Minibinder design against the A-factor receptor protein

This site posed a problem of mixed chemistry: a binder had to cover exposed proline and tyrosine rings while accommodating the polar and charged groups among them. The target was the A-factor receptor protein from Alphaproteobacteria, and the binder was a 68-residue helical miniprotein. All structures and shifts in binding were computed, and none was checked by experiment.

Target sequence: MTDPSIDLEPKNKPRQKRAIETYERVLDVAARLLEDEGVERISTNLIAEKADVTPPTLYRYFPNKYAVLRALGDRLMQEQNEVFERFLTDAGDSIEAQIDGTYENLMETLRVTEQHPGGLSIMRALRAVPTLQQVRLASHHQVTDEWVEHLSTLLPNIPKPELWIKARLTVDIGYAAIEMAMEEQELASETVLREATTAITAYWQQIISSSK

Starting binder: MAGEYEDLSDEDQDEVMRLVYARLDELSDRLLAAGRPEAALGLVDDDPIRRRIFEETYEEVAAAARRR

In silico complex, binder last:
Amino acid sequence: MTDPSIDLEPKNKPRQKRAIETYERVLDVAARLLEDEGVERISTNLIAEKADVTPPTLYRYFPNKYAVLRALGDRLMQEQNEVFERFLTDAGDSIEAQIDGTYENLMETLRVTEQHPGGLSIMRALRAVPTLQQVRLASHHQVTDEWVEHLSTLLPNIPKPELWIKARLTVDIGYAAIEMAMEEQELASETVLREATTAITAYWQQIISSSK
Amino acid sequence: MAGEYEDLSDEDQDEVMRLVYARLDELSDRLLAAGRPEAALGLVDDDPIRRRIFEETYEEVAAAARRR
Repeated sequence: MTDPSIDLEPKNKPRQKRAIETYERVLDVAARLLEDEGVERISTNLIAEKADVTPPTLYRYFPNKYAVLRALGDRLMQEQNEVFERFLTDAGDSIEAQIDGTYENLMETLRVTEQHPGGLSIMRALRAVPTLQQVRLASHHQVTDEWVEHLSTLLPNIPKPELWIKARLTVDIGYAAIEMAMEEQELASETVLREATTAITAYWQQIISSSK
Repeated sequence: MAGEYEDLSDEDQDEVMRLVYARLDELSDRLLAAGRPEAALGLVDDDPIRRRIFEETYEEVAAAARRR
């Protein structure tokens, strides 16, 4: 089942392109409002006003402000998950390559998050706003499921449910480090993510060692 | 009712939807405060609550317009 606000794309190509641009402008405005005002001060009418979109036009996509915030979270997390998917593809069937690529994966995920309008504010909202919790969990589960599918062929002695918990925890450790890197402006991001890489790598090296 | 809404002036159409949004955002805030985050997230196009809010709001705006 899909969100009705996302399923209704225009059929006409020029209108479809303009509709996509309007949709993306609305999300960019919502990201800025989230950053500047916080969730409690956002309204759907304020978003429409700042995006220079009439309320009827906006209503075609979003029933309320939480639907806008959901779509915003989905956009950020899709971009973050695309980094992971490329990382997994590039590492192939080598567990050592996956471990060796941890730092690069974290750094690229940080870069994508920093470049997304309101990235840190969106990450915080995905944890703090109850309507967005399911968005965050579903996205993390998707990445975890994809990773476990690869890991189960590489670590056949570990049952999939155990691999899932280890992978799921690793996803959270990575995002906590990215959030720390963005919040602690006095620290070099590279330093923070190198420390996170050390922790993640040690964890997985112990897992691999124990599975033999 | 959709045909009657589209017969309104652009300004009255905007006013209907502005009021609908205020009411839907308020409902969503109340649902979230009541511990119902899935309900607060949004309503599908055919949801009876969303339709009722739209219909009631349309009638208010249309009635005011007729009195002008």

In the starting model, the binder's first helix ran from the target's P55, P56 and Y59, past T44, K65 and Y66, to P130 and T131. Each round made substitutions in the running best, initially the starting binder, and was compared with it.

1. With L32->N, the modelled complex seemed about as tightly bound, and the substitution was not kept. The first-helix leucine had rested against the target's Y66, P130 and T131. Asparagine still met Y66 and P130 and hydrogen-bonded to the side chain and backbone of T131, apparently an even trade of nonpolar for polar contact.

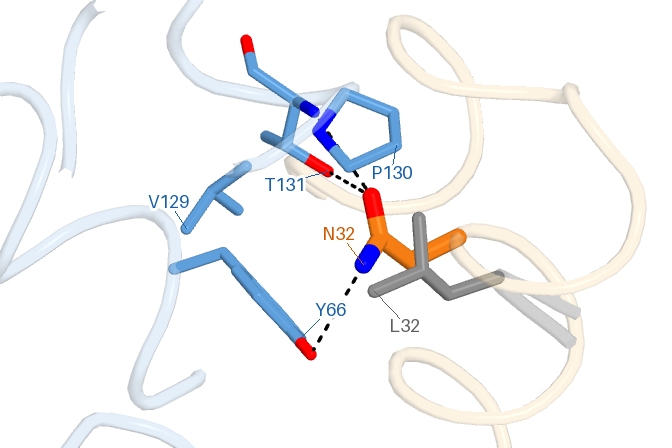
L32->N beside the target's Y66, P130 and T131, with the old side chain gray, the new one orange and target residues blue. Each close-up shows one of several predicted models, with close polar atoms joined by dashes; some don't hold up in repeat predictions, and the text doesn't count them.

2. The M17->D + D29->Y variant was predicted to lose much of its affinity and was dropped. No reliable binding mode emerged. Methionine had covered the target's P55, P56 and Y59, a poor setting for a carboxylate. Further along the first helix, D29 had formed a salt bridge to the target's K65 and a hydrogen bond to Y66. Either loss could have been responsible.

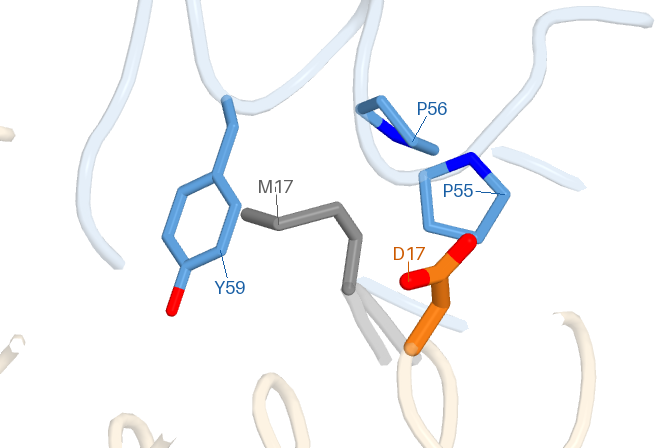
M17->D near the target's P55, P56 and Y59.

3. Adopting R18->F was expected to hold the target about equally tightly, so arginine stayed. This first-helix position hydrogen-bonded to the target's N45 through its backbone, which a new side chain could preserve. Phenylalanine did so and also leaned on N45, with no evident benefit.

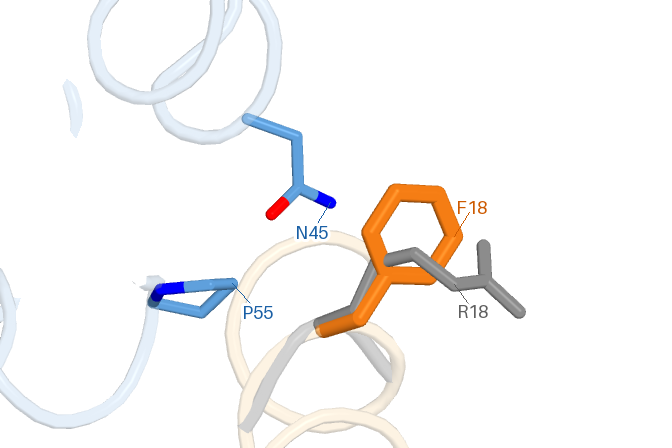
R18->F near the target's N45 and P55.

4. With L41->F + R50->L, the predicted complex seemed far more loosely bound, and the pair was rejected. In the second helix, L41 had contacted the target's Y66 and R70 and made a backbone hydrogen bond to N64. Phenylalanine instead met I6, L8, Y66 and T131 as the binder shifted. In the third helix, leucine gave up R50's hydrogen bond to the target's Y59 and its contact with P63.

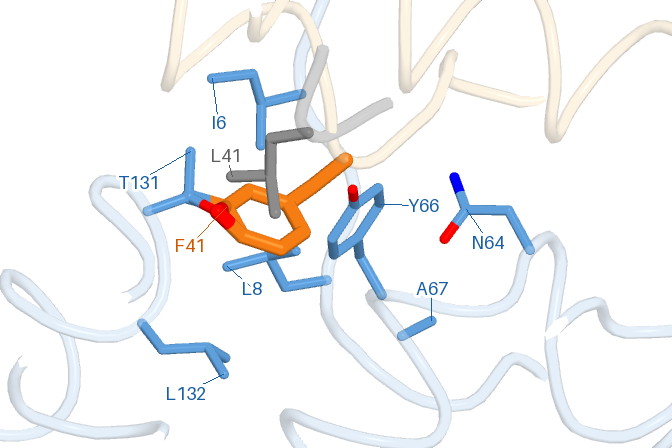
L41->F among the target's I6, L8, N64, Y66 and T131.

5. The Y21->F + L32->N variant was predicted to gain affinity and became the running best. Y21 had sat among the target's T44, P55, L58, Y59 and P63, hydrogen-bonding to the backbone of L58, Y59 and F62. Phenylalanine lost those bonds but kept the packing and added N45, while N32 bonded to the target's Y66 and T131. Since L32->N alone had been neutral, the gain probably involved F21, perhaps by avoiding the cost of burying a hydroxyl.

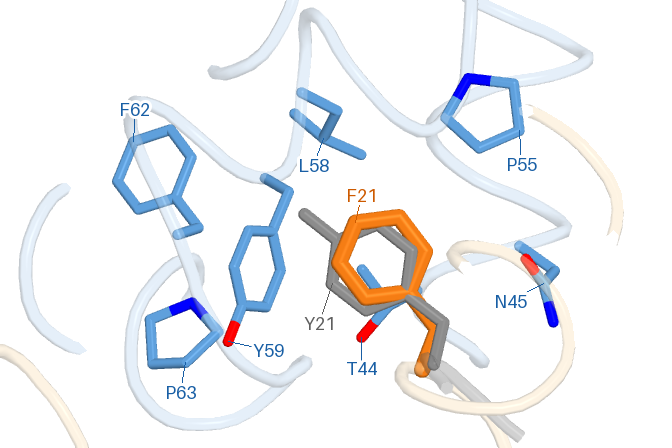
Y21->F among the target's T44, N45, P55, L58, Y59 and P63.

6. Adopting L41->D + L43->P was expected to hold the target far more weakly, and both were discarded. The variant could not be placed with confidence. L41 had by then rested on the target's T131, while L43 only grazed P63 and N64. Aspartate replaced nonpolar surface with charge, and proline may have distorted the second helix.

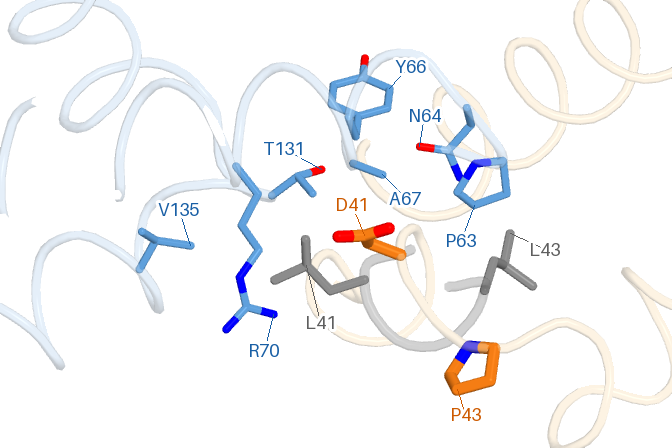
L41->D + L43->P overlaid on the earlier pose, near the target's P63, N64, Y66 and T131.

7. With M17->I + D45->P, the modelled complex seemed more tightly bound, and both were carried forward. Isoleucine covered the target's P55, P56 and Y59 as methionine had, and the binder's loop position 45 made no lasting contact before or after. The contacts did not explain the gain, although either substitution might have reduced flexibility.

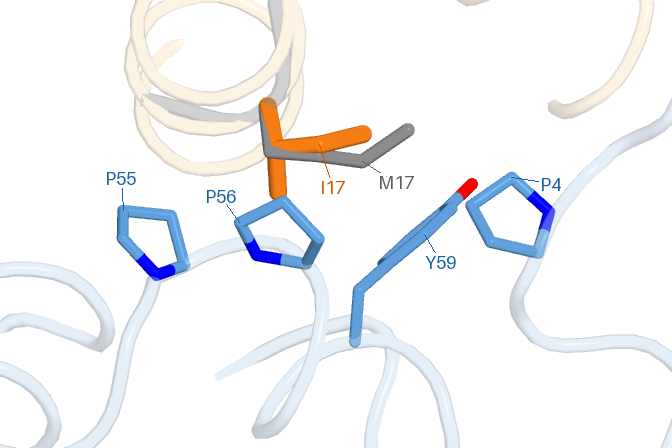
M17->I against the target's P55, P56 and Y59.

8. The S28->Y variant was predicted to gain affinity and became the running best. Tyrosine gave up this first-helix serine's hydrogen bond to the target's N64 but stayed against Y66, plausibly covering more of that ring. The binder's D29 and L43 now also met Y66, and its G42 backbone bonded to N64. These additions apparently outweighed the lost contacts of binder P37 with target P130 and T131, and of binder L41 with target R70.

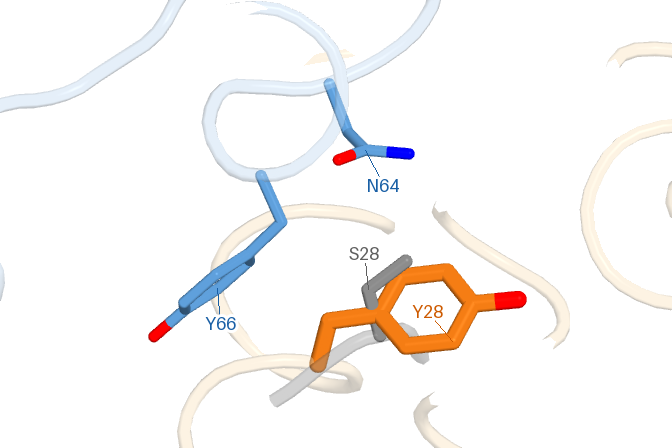
S28->Y beside the target's N64 and Y66.

9. Adopting L24->Y + D25->R was expected to weaken the hold on the target greatly, so neither was kept. Modelling found no convincing complex. In the middle of the first helix, L24 had touched the target's P63, and D25 had hydrogen-bonded to the T44 side chain and the T44 and K65 backbone. Arginine could not replace the carboxylate as an acceptor and may have repelled K65, while tyrosine may have added crowding.

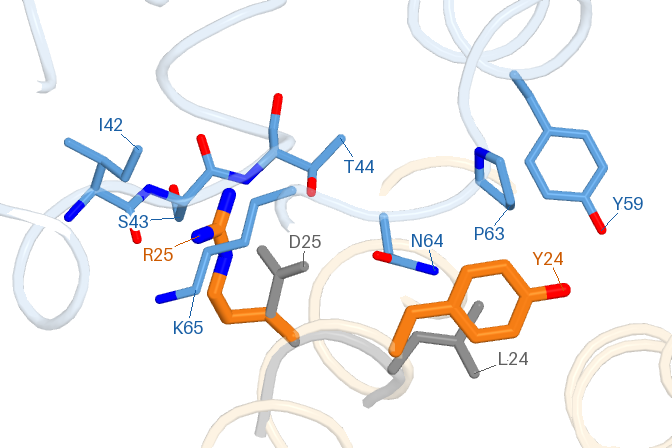
L24->Y + D25->R overlaid on the earlier pose, near the target's T44, Y59, P63 and K65.

10. With N32->D + L43->A, the predicted complex seemed more loosely bound, and the pair was dropped. Aspartate preserved the hydrogen bonds to the target's T131, but alanine lost L43's contacts with Y66, R70 and T131. The binder's G42 also lost its bond to the target's N64. The shortened side chain looked the likelier cause, though the new charge could have contributed.

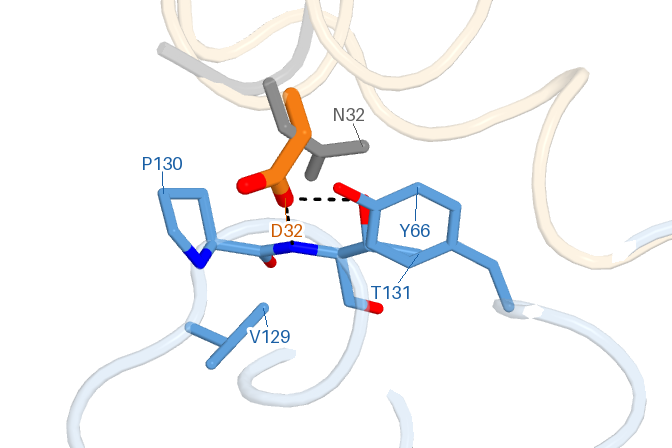
N32->D beside the target's Y66, P130 and T131.

11. The D14->V variant was predicted to keep roughly the affinity of the running best and was not adopted. Early in the first helix, aspartate had only brushed the target's T54, P55 and P56. Valine settled against both prolines, but the binder's R18 lost contact with P55, possibly cancelling any benefit.

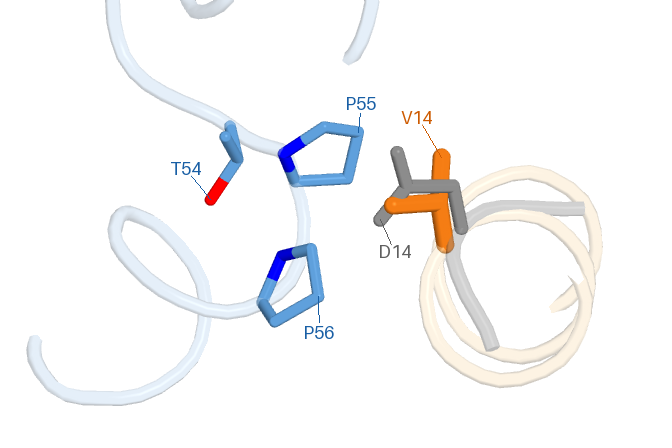
D14->V near the target's T54, P55 and P56.

12. Adopting I17->E + R18->K was expected to hold the target far more weakly, and the pair was rejected. Glutamate still reached the target's P55, P56 and Y59, but probably paid to strip water from its charge against those rings. Lysine kept the backbone bond to the target's N45 while losing arginine's packing against N45 and P55.

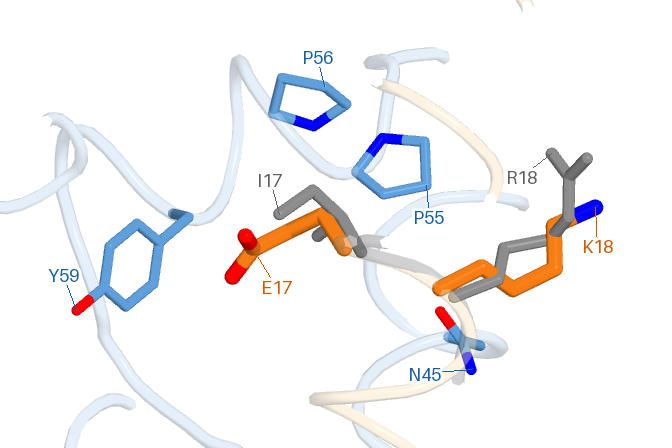
I17->E + R18->K near the target's N45, P55, P56 and Y59.

13. With F21->L + D29->V, the modelled complex seemed far more loosely bound, and both were discarded. Leucine touched the same target residues as phenylalanine, though it may have filled the space less well. Valine remained against the target's Y66 but lost both the hydrogen bond to it and the salt bridge to K65.

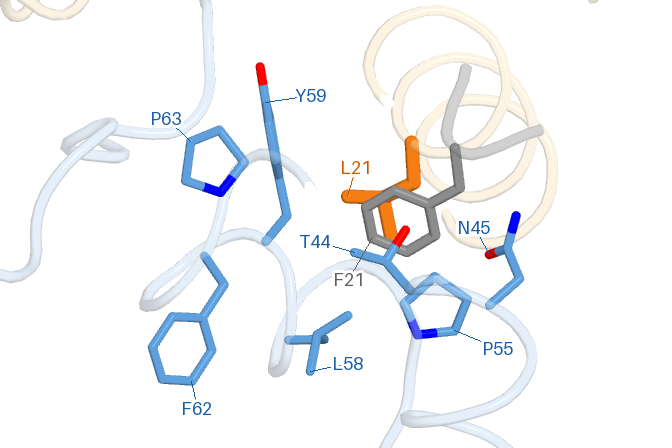
F21->L among the target's T44, P55, L58, Y59 and P63.

14. The D14->Y + L24->W variant was predicted to lose affinity and was set aside. Tyrosine lay against the target's T54 and P55, and tryptophan reached Y59 as well as P63. However, the binder's R18 lost its packing against N45 and P55, and its D25 lost the bond to the K65 backbone. The larger rings may have displaced useful neighbours.

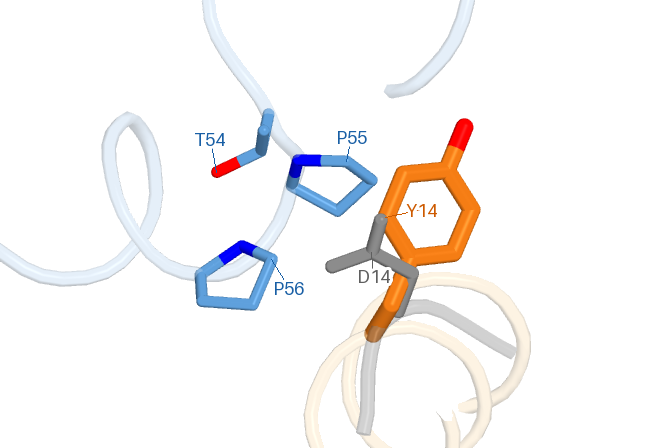
D14->Y near the target's T54, P55 and P56.

15. Adopting Y5->M + A40->H was expected to leave the hold on the target about the same, so the running best stood. Y5, in a binder loop, had skimmed the target's P56, and methionine made no steady contact. In the second helix, histidine only grazed the target's T131, much as alanine had. Both positions seemed peripheral.

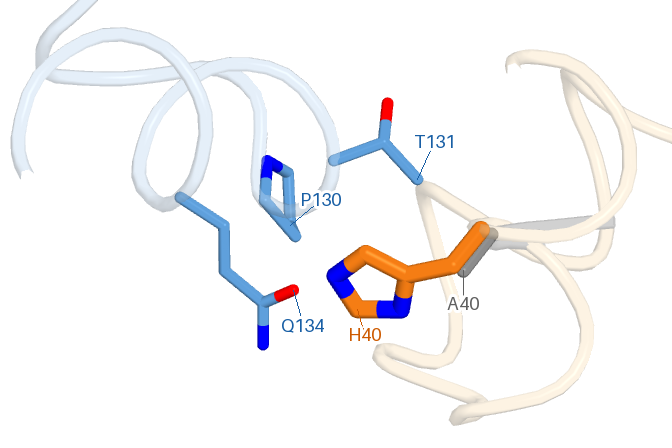
A40->H near the target's P130, T131 and Q134.

16. With L43->Q, the predicted complex seemed more loosely bound, and leucine stayed. Glutamine lost the contacts with the target's Y66, R70 and T131. As in round 10, the binder's G42 no longer bonded to N64 and its D29 no longer packed against Y66. This single substitution suggested that leucine's nonpolar bulk helped seat the region.

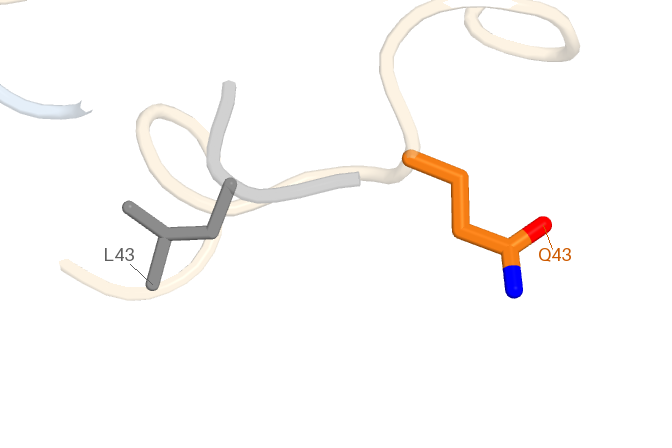
L43->Q with the old binder overlaid on the new pose and no target residue close enough to draw.

17. The D29->W + N32->Q variant was predicted to lose much of its affinity and was dropped. Tryptophan surrendered the salt bridge to the target's K65 and hardly reached Y66. The longer glutamine kept a hydrogen bond to the target's T131 side chain and met P130, but lost the T131 backbone bond and the Y66 contact.

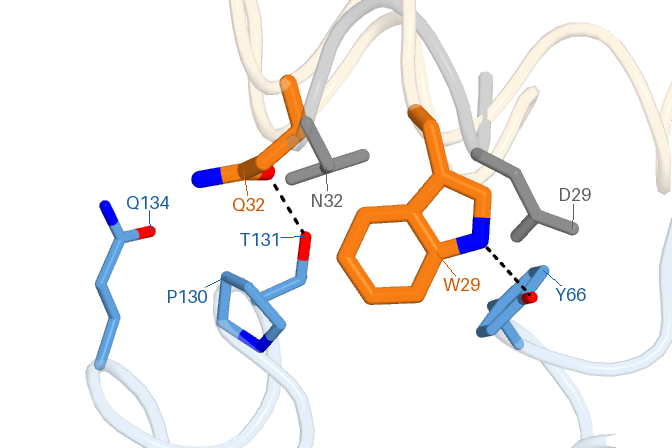
D29->W + N32->Q with the old binder overlaid on the new pose, near the target's Y66, P130 and T131.

18. Adopting I17->E + V20->P was expected to hold the target far more weakly, and neither was kept. No dependable pose was found. Glutamate again brought charge to the position covering the target's P55, P56 and Y59. V20 had made only marginal contact with Y59, but a proline there probably disrupted the main binding helix.

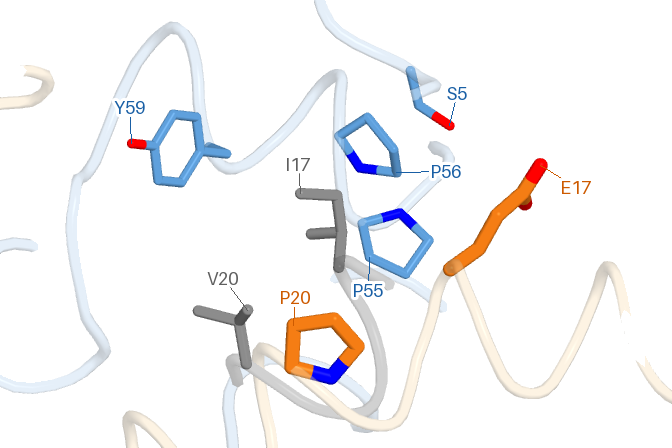
I17->E + V20->P near the target's P55, P56 and Y59.

The overall best design came from round 8. It carried M17->I + Y21->F + S28->Y + L32->N + D45->P, had a confidently modelled interface and was predicted to bind far better than the start.

Final binder: MAGEYEDLSDEDQDEVIRLVFARLDELYDRLNAAGRPEAALGLVPDDPIRRRIFEETYEEVAAAARRR

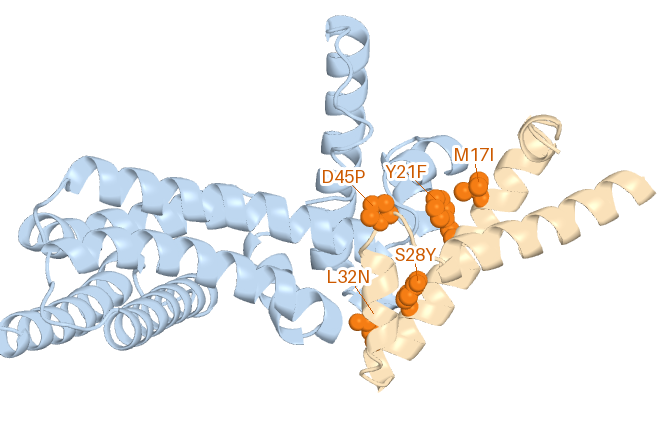
The final complex, with the target pale blue, the binder pale orange and side chains that differ from the start shown as orange spheres.

The predictions favored a first helix with nonpolar side chains facing the target's P55, P56, Y59 and P63: isoleucine at binder position 17, phenylalanine at 21 and leucine at 24. They favored keeping the binder's D25 for hydrogen bonds to the target's T44 and K65, and its D29 for the K65 salt bridge. Around the target's Y66, they favored tyrosine at binder position 28 and leucine at 43. The binder's N32 bonded to the target's T131, though alone it was no better than leucine, and its R50 anchored the third helix at Y59. Single substitutions at binder positions 14 and 18 offered little.

The predictions disfavored acidic residues at binder position 17, replacement of D25 or D29, a small or polar residue at 43, added bulk at 24 and prolines within helices. Apart from L43->Q, these warnings came from paired substitutions, so the blame on any one position remained an inference.